Side-chain edits to a nanobody against KhpA

The starting design was a 126-residue nanobody modelled against KhpA, a bacterial RNA-binding protein, with its CDR3 loop lying along a target strand. All structures and effects on binding described here came from computation rather than experiment.

Target sequence: MKRLVEVLAKSLVDNPDEVVVTVAEGEKAILIELKVAPQDVGKIIGKQGRIAKALRTLVKAAASKEKKKVILEIV

Starting nanobody: EVQLVESGGGVVQPGGSLRLSCAASGFTISDYLTYWYRQAAGIERELIASIRVSGKTDYVDSVKGRFTISRDNSENTMYLQMNSLRAEDTGLYYCARDPDPDIQIVNAPPGDLDYWGQGTLVTVSS

Predicted complex (target, then binder):
Amino acid sequence: MKRLVEVLAKSLVDNPDEVVVTVAEGEKAILIELKVAPQDVGKIIGKQGRIAKALRTLVKAAASKEKKKVILEIV
Amino acid sequence: EVQLVESGGGVVQPGGSLRLSCAASGFTISDYLTYWYRQAAGIERELIASIRVSGKTDYVDSVKGRFTISRDNSENTMYLQMNSLRAEDTGLYYCARDPDPDIQIVNAPPGDLDYWGQGTLVTVSS
Repeated sequence: MKRLVEVLAKSLVDNPDEVVVTVAEGEKAILIELKVAPQDVGKIIGKQGRIAKALRTLVKAAASKEKKKVILEIV
Repeated sequence: EVQLVESGGGVVQPGGSLRLSCAASGFTISDYLTYWYRQAAGIERELIASIRVSGKTDYVDSVKGRFTISRDNSENTMYLQMNSLRAEDTGLYYCARDPDPDIQIVNAPPGDLDYWGQGTLVTVSS
């Protein structure tokens, strides 16, 4: 999960060296924090939110395989 | 039905303080990333503060040290405490919610958010 998010984010942004993925596991959920350069947030979201919607779909599909809910934060 | 209702705006002198409220209904405020945006005349809405599901807060540099975002889960309400107000803080203040509880976009563009309040006007003038 972490590496998948990391690889995808680095391929989408202009500043791949600023991509940082952090995973924290709690009792209710697994929290994945994706940090990107501020100017790259739009690249992650995409035109009309199309890329963000695709990311949500991938995260939700992965969450159906996990015993815990997976939450993705894009910072 | 999801609703966000802002209140607490008004006219204040420079250096003054205001506390804005964003009352949420139809959802649990602590389950979503929620935001304060502001809109000055002729300008696009500007993100000023956000509070994550975890409770971690984020601010734009121009308000750091002056504004504090918080929430009270028992009241299902988010707040913005605004201190040391300046003329450039004048505008219409909106609260908004991230569309997906499973994906939180801290610096979200306003076009990607699904629910907004009607706004509360803050005027800072001498």

Numbering is sequential along each chain, not an antibody scheme, and residues belong to the nanobody unless marked as the target's.

Asp102, Gln104 and Val106 paired with the strand through backbone hydrogen bonds to target Leu72 and Ile74. Asp102 also formed a salt bridge with target Lys69, Gln104 lay against target Ile71 and Glu73, and Val106 met target Ile74 and Val75. Toward the helices, Asp100 and Ile103 leaned on target Arg56, while Ile105 and Pro109 rested on target Ile45. From CDR2, Arg52 made salt bridges to target Glu33 and Glu73. This design was the first template, meaning the best design so far, from which each mutant was made.

1. Asp100Leu with Pro109Trp gave a poorer predicted binder than the template. These CDR3 edits removed a negative charge beside target Arg56 and put a bulky indole where proline had met target Ile45. Either could have hurt, but the mutant could not be placed reliably on the target, so its contacts offered no explanation.

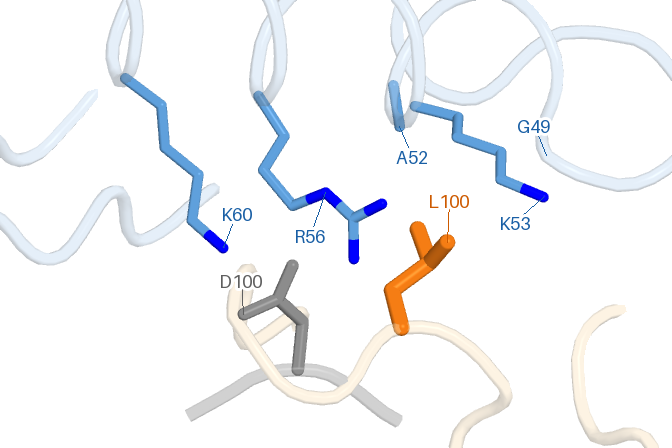
Asp100Leu near target Lys53, Arg56 and Lys60, with the old side chain in gray, the new one in orange and target residues in blue. Here and below, any dashes link polar atoms that lie close in one sampled model; the description keeps to bonds found in a majority of the models.

2. Gln104Arg and Ile105Val together were predicted to diminish binding. Glutamine had lain across target Ile71 and Glu73, and isoleucine against target Ile45. Arginine might seem a natural partner for that glutamate, but no dependable pose emerged to show such a pairing, and the loss could not be assigned to either edit.

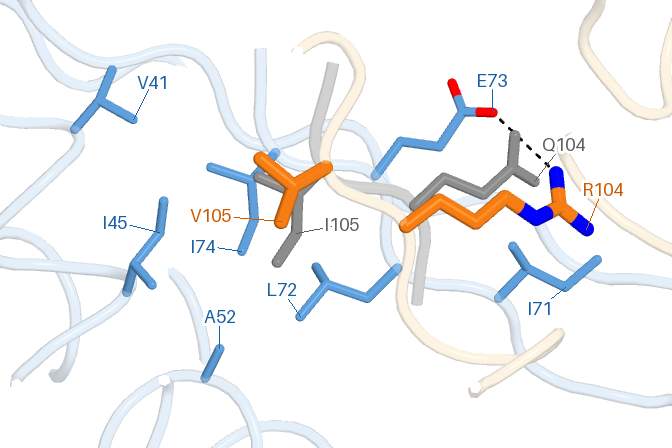
Gln104Arg and Ile105Val with target Ile45, Ile71, Glu73 and Ile74.

3. The mutant carrying Arg52Ile and Ile103Asp scored below the template. Its placement was uncertain, though the old contacts suggested two costs. Isoleucine could not replace the salt bridges to target Glu33 and Glu73, and aspartate brought a charge to a spot where a hydrophobic side chain had nestled against target Arg56 and Leu72.

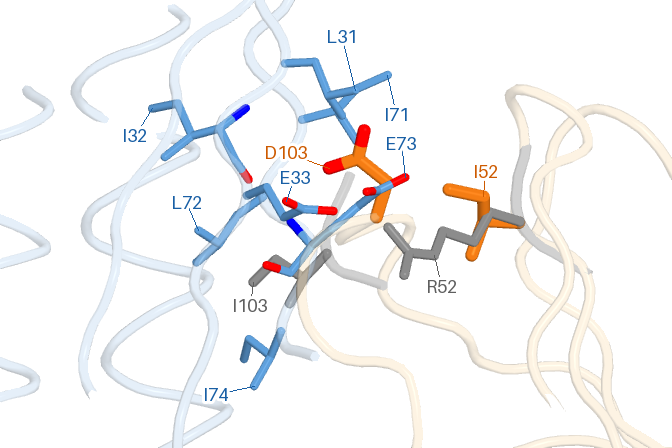
Ile103Asp and Arg52Ile laid onto the earlier design's pose, with target Glu33, Leu72 and Glu73.

4. With Asp102Tyr, predicted binding was weaker. Aspartate had paired with target Lys69 while its backbone bonded to target Leu72. The tyrosine mutant had no trustworthy pose, but losing the charge and adding a large ring at this end of the paired strands was a plausible cause.

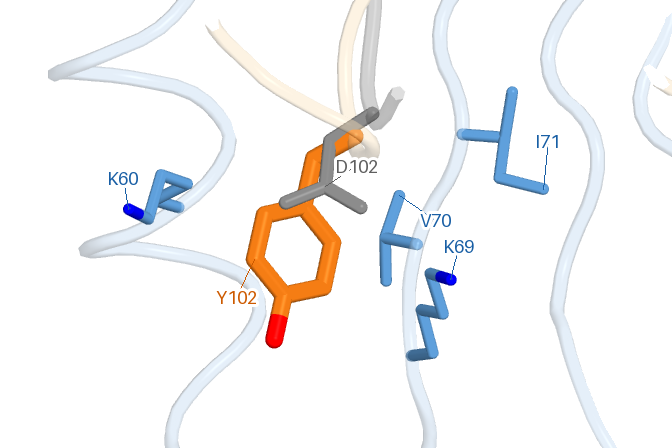
Asp102Tyr beside target Lys60, Lys69, Val70 and Ile71.

5. Asn107Trp left predicted binding about the same. This CDR3 asparagine had only grazed target Val41 and Ile74, whereas tryptophan settled against target Val75. The added hydrophobic contact brought no evident benefit, and the edit was not kept.

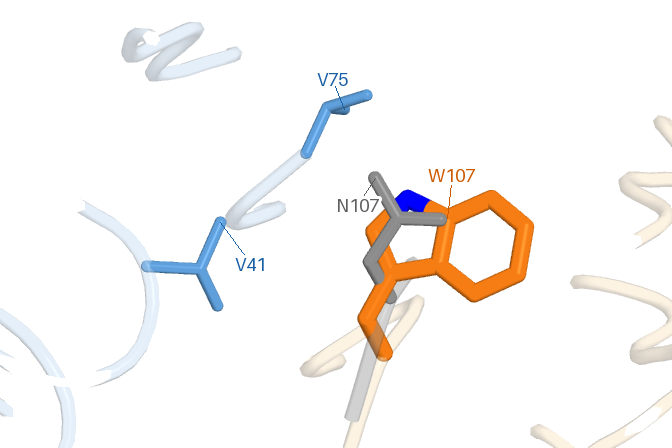
Asn107Trp with target Val41 and Val75.

6. Combining Pro101Leu with Asp102Tyr was expected to reduce affinity. Pro101 had made only glancing contact with target Ile71, and the tyrosine again removed the charge that paired with target Lys69. No reliable pose was found. Since Asp102Tyr had already lost alone, all that could be said of leucine was that it failed to rescue it.

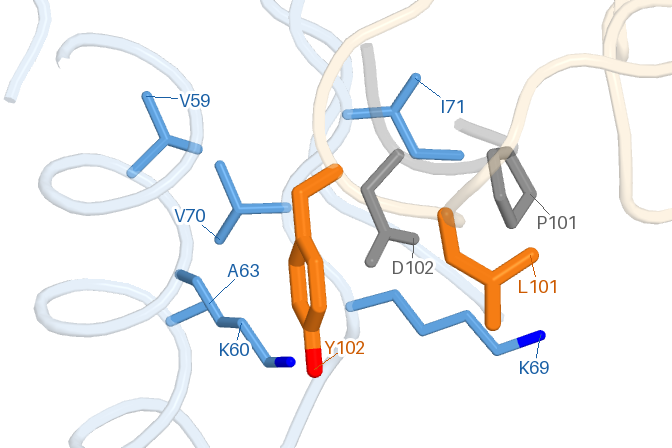
Asp102Tyr and Pro101Leu near target Lys60, Lys69 and Ile71.

7. Asp98Pro plus Asn107His made a better predicted binder. Position 98 in CDR3 had no consistent target contact before or after, and His107 merely brushed target Val41 and Val75. The gains appeared elsewhere, as Ile103 reached target Lys53 and Asp112 came against target Ile45. The loop may have settled differently, though neither edit could be credited alone. Both went into the new template.

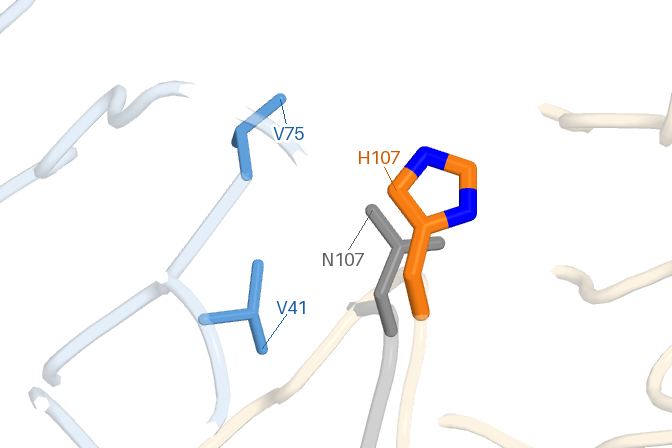
Asn107His with target Val41 and Val75.

8. Asp112Tyr was predicted to boost binding. Aspartate, late in CDR3, had sat against target Ile45, and tyrosine kept that contact while extending to Gly49 in a target loop. An aromatic ring probably suited this patch better than a carboxylate, since it can cover an aliphatic side chain and lie close to the backbone at a glycine. This mutant became the template.

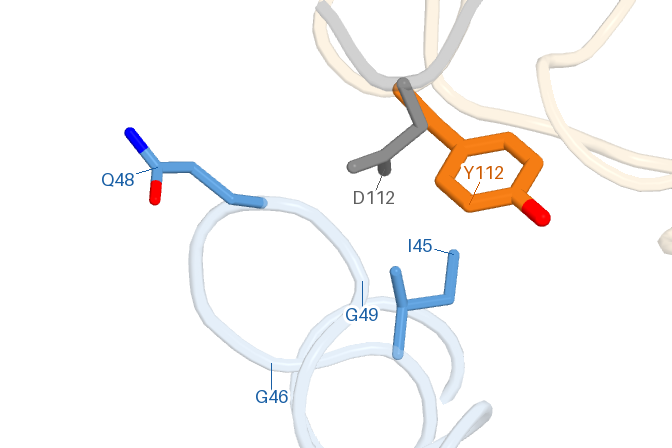
Asp112Tyr beside target Ile45, Gly46, Gln48 and Gly49.

9. Predicted binding was far weaker with Arg52Asn and Pro109Leu. The salt bridge from position 52 to target Glu73 became a hydrogen bond, and Leu109 lost proline's steady contact with target Ile45. A new salt bridge from Lys56 to target Glu33 and new packing of Val106 against target Glu73 did not make up the difference.

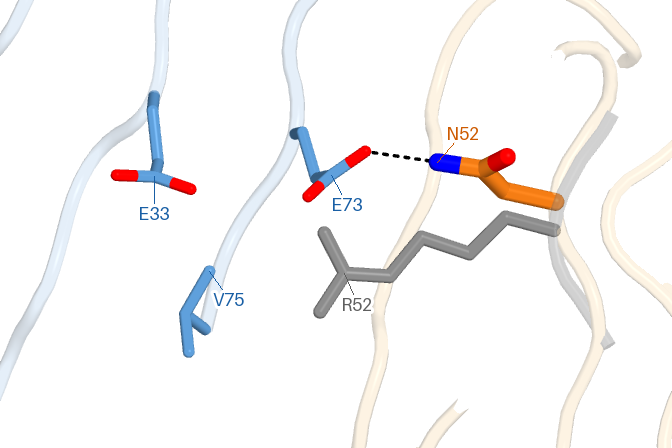
Arg52Asn with target Glu33, Glu73 and Val75.

10. Val106Tyr with Tyr112His scored far below the template. Val106 had bonded through its backbone to target Ile74 and touched target Val75, while Tyr112 had covered target Ile45 and Gly49. A large ring might have disturbed the strand pairing, and histidine offered less hydrophobic surface, but without a dependable pose both ideas remained guesses.

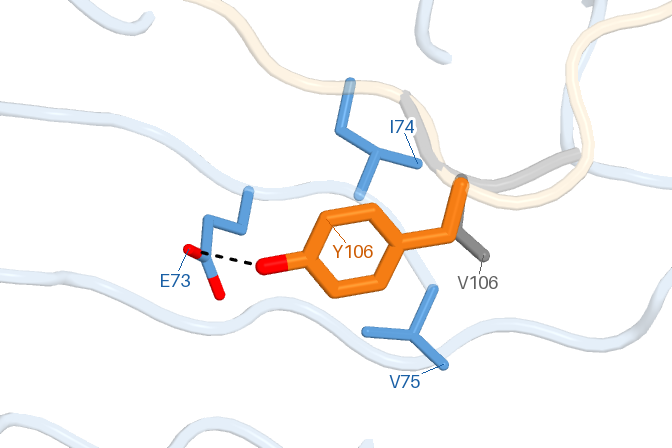
Val106Tyr beside target Glu73, Ile74 and Val75.

11. Tyr112Thr was expected to reduce affinity. Threonine still touched target Ile45 but fell short of target Gly49, just as aspartate had. This suggested that tyrosine's advantage involved its reach and broad face, beyond simply removing a negative charge.

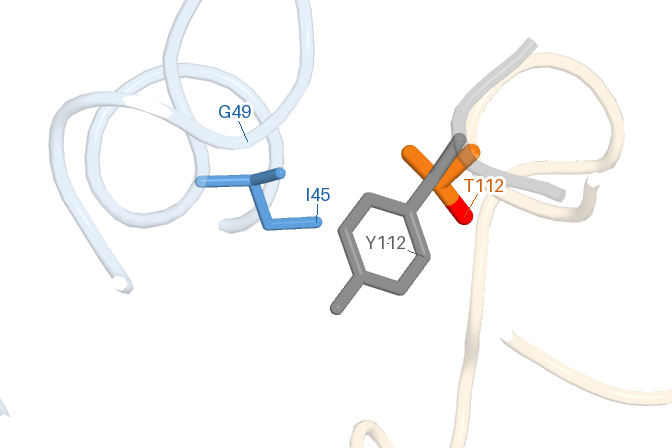
Tyr112Thr with target Ile45 and Gly49.

12. On its own, Arg52Asn produced a poorer predicted binder. A neutral hydrogen bond again replaced the salt bridge to target Glu73, and new contacts from Gln104 and Val106 to that glutamate did not compensate. The long, positive side chain therefore seemed to matter. The loss was smaller than in mutant 9, made from the same template, implying that Pro109Leu had added a cost there.

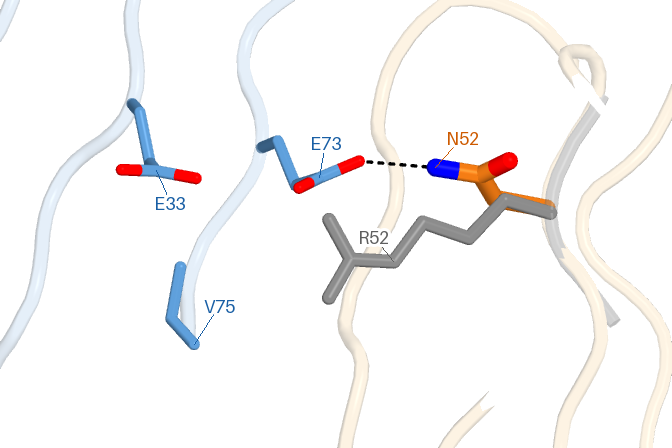
Arg52Asn near target Glu33, Glu73 and Val75.

13. Val106Thr scored about level with the template and was not carried forward. Threonine kept the backbone hydrogen bond to target Ile74 but gave up the packing against target Val75. Both residues are beta-branched and suit a strand, so shape and backbone pairing may have counted for more here than that side-chain contact.

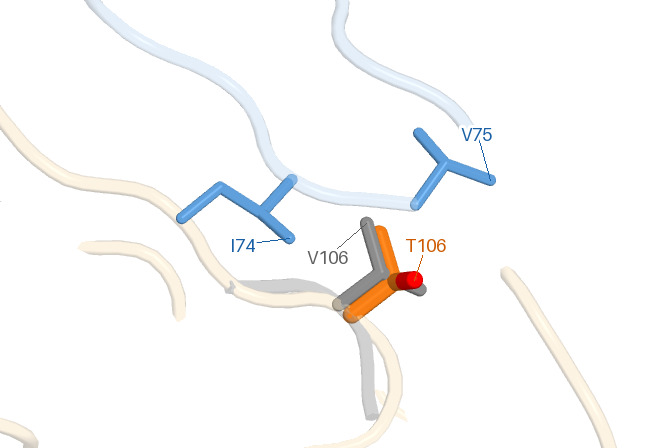
Val106Thr with target Ile74 and Val75.

14. Gln104Ile was predicted to diminish binding sharply. The contacts did not explain this, because isoleucine retained both the packing against target Ile71 and Glu73 and the backbone bonds to target Leu72 and Ile74. A flexible polar amide may simply have been a better neighbour for the glutamate than a branched hydrocarbon.

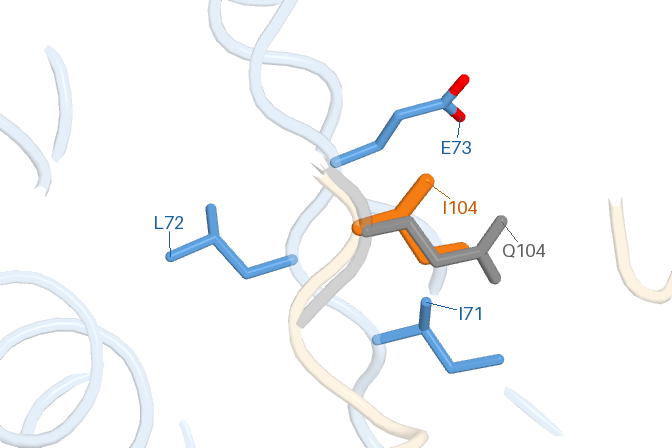
Gln104Ile beside target Ile71, Leu72 and Glu73.

15. For Asp102Glu with Pro109Phe, predicted binding was weaker. In this template Asp102 formed salt bridges with both target Arg56 and Lys69. The longer glutamate kept the arginine and the backbone bond to target Leu72, but lost the lysine. Phe109 held on to target Ile45 and added target Gly42. The missing salt bridge was a reasonable suspect, although replacing the proline could also have contributed.

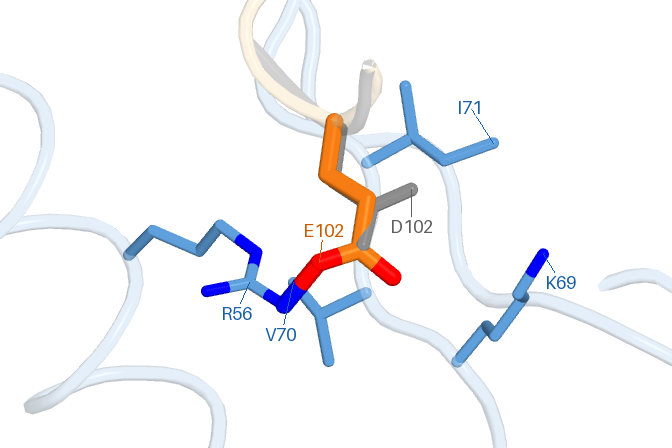
Asp102Glu with target Arg56, Lys69, Val70 and Ile71.

16. Leu33Ala together with Ile105Val was expected to enhance affinity, and both edits joined the template. The contacts gave no clear reason: position 33 in CDR1 had no lasting contact with the target in either form, and Val105 met target Ile45 and Ile74 as isoleucine had. Neither edit was tested alone. Valine's presence here did cast suspicion on Gln104Arg in mutant 2, though the templates differed.

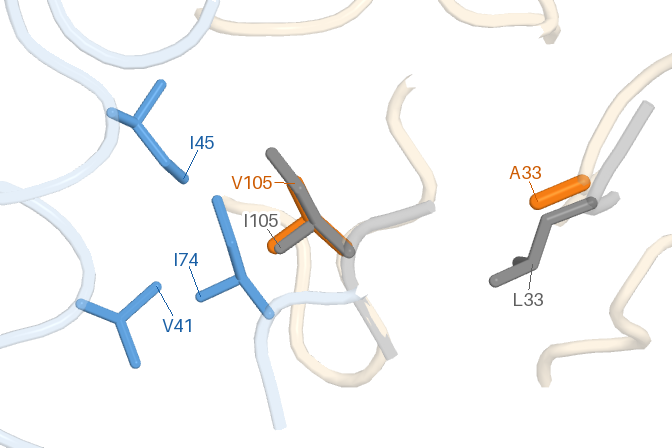
Ile105Val and Leu33Ala with target Val41, Ile45 and Ile74.

17. Asp31Gly made no appreciable difference to predicted binding. Neither residue at this CDR1 position engaged the target steadily, which fitted a side chain being removable at little cost. The template stayed as it was.

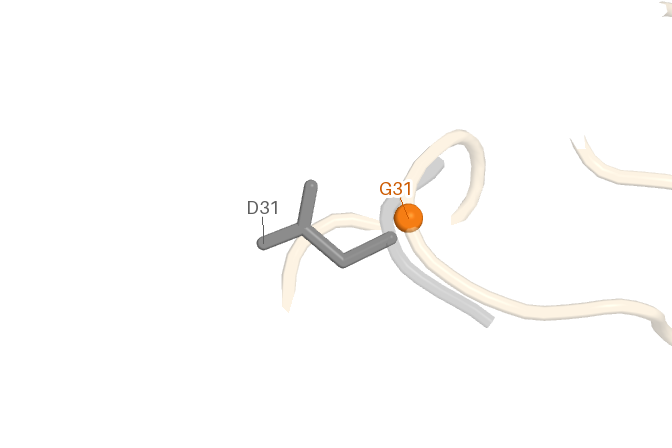
Asp31Gly, with no target residue close enough to be drawn.

18. Pro109Val gave a far poorer predicted binder. Valine still rested on target Ile45, so the contacts alone did not account for the drop. Proline's ring restricts the backbone and may have held this part of CDR3 in a useful shape. That would also fit the losses with tryptophan, leucine and phenylalanine here, although each of those came with a second edit.

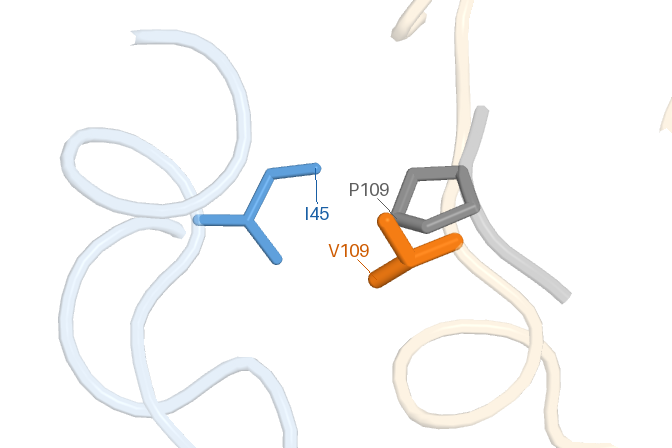
Pro109Val beside target Ile45.

The best design overall was mutant 16, which carried Leu33Ala, Asp98Pro, Ile105Val, Asn107His and Asp112Tyr. Its predicted binding was far stronger than the starting design's, and its interface was modelled with moderate confidence.

Final nanobody: EVQLVESGGGVVQPGGSLRLSCAASGFTISDYATYWYRQAAGIERELIASIRVSGKTDYVDSVKGRFTISRDNSENTMYLQMNSLRAEDTGLYYCARPPDPDIQVVHAPPGYLDYWGQGTLVTVSS

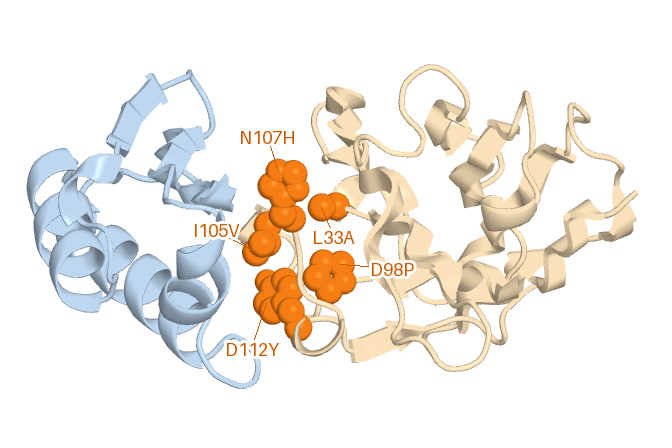
The whole final complex, with the target in pale blue, the nanobody in pale orange and the side chains that differ from the start as orange spheres.

For this site on KhpA, the predictions favored a CDR3 whose backbone at positions 102, 104 and 106 paired with target Leu72 and Ile74. Around that pairing, they favored matched charge and polarity: aspartate at 102 to reach both target Arg56 and Lys69, and arginine at 52 and glutamine at 104 beside target Glu73. Position 106 accepted either of two small branched residues, valine or threonine.

Against the helices, the predictions favored a largely hydrophobic surface. Ile103 lay on target Ala52, Lys53 and Arg56, while target Ile45 was surrounded by a compact aliphatic residue at 105, proline at 109 and a tyrosine at 112 long enough to reach target Gly49. That tyrosine was the only gain traced to a single edit, so Pro98 with His107, and Ala33 with Val105, were supported only as pairs.

The changes to avoid, on these predictions, were removing the charge at 52 or 102, replacing Gln104 or Pro109, and shrinking Tyr112. A charge at 103 and a large ring at 106 were also suspect, though each was seen only alongside another edit. Extra bulk at 107 brought no predicted gain, and at 104 and 109 even keeping the same contacts was not enough to preserve predicted binding.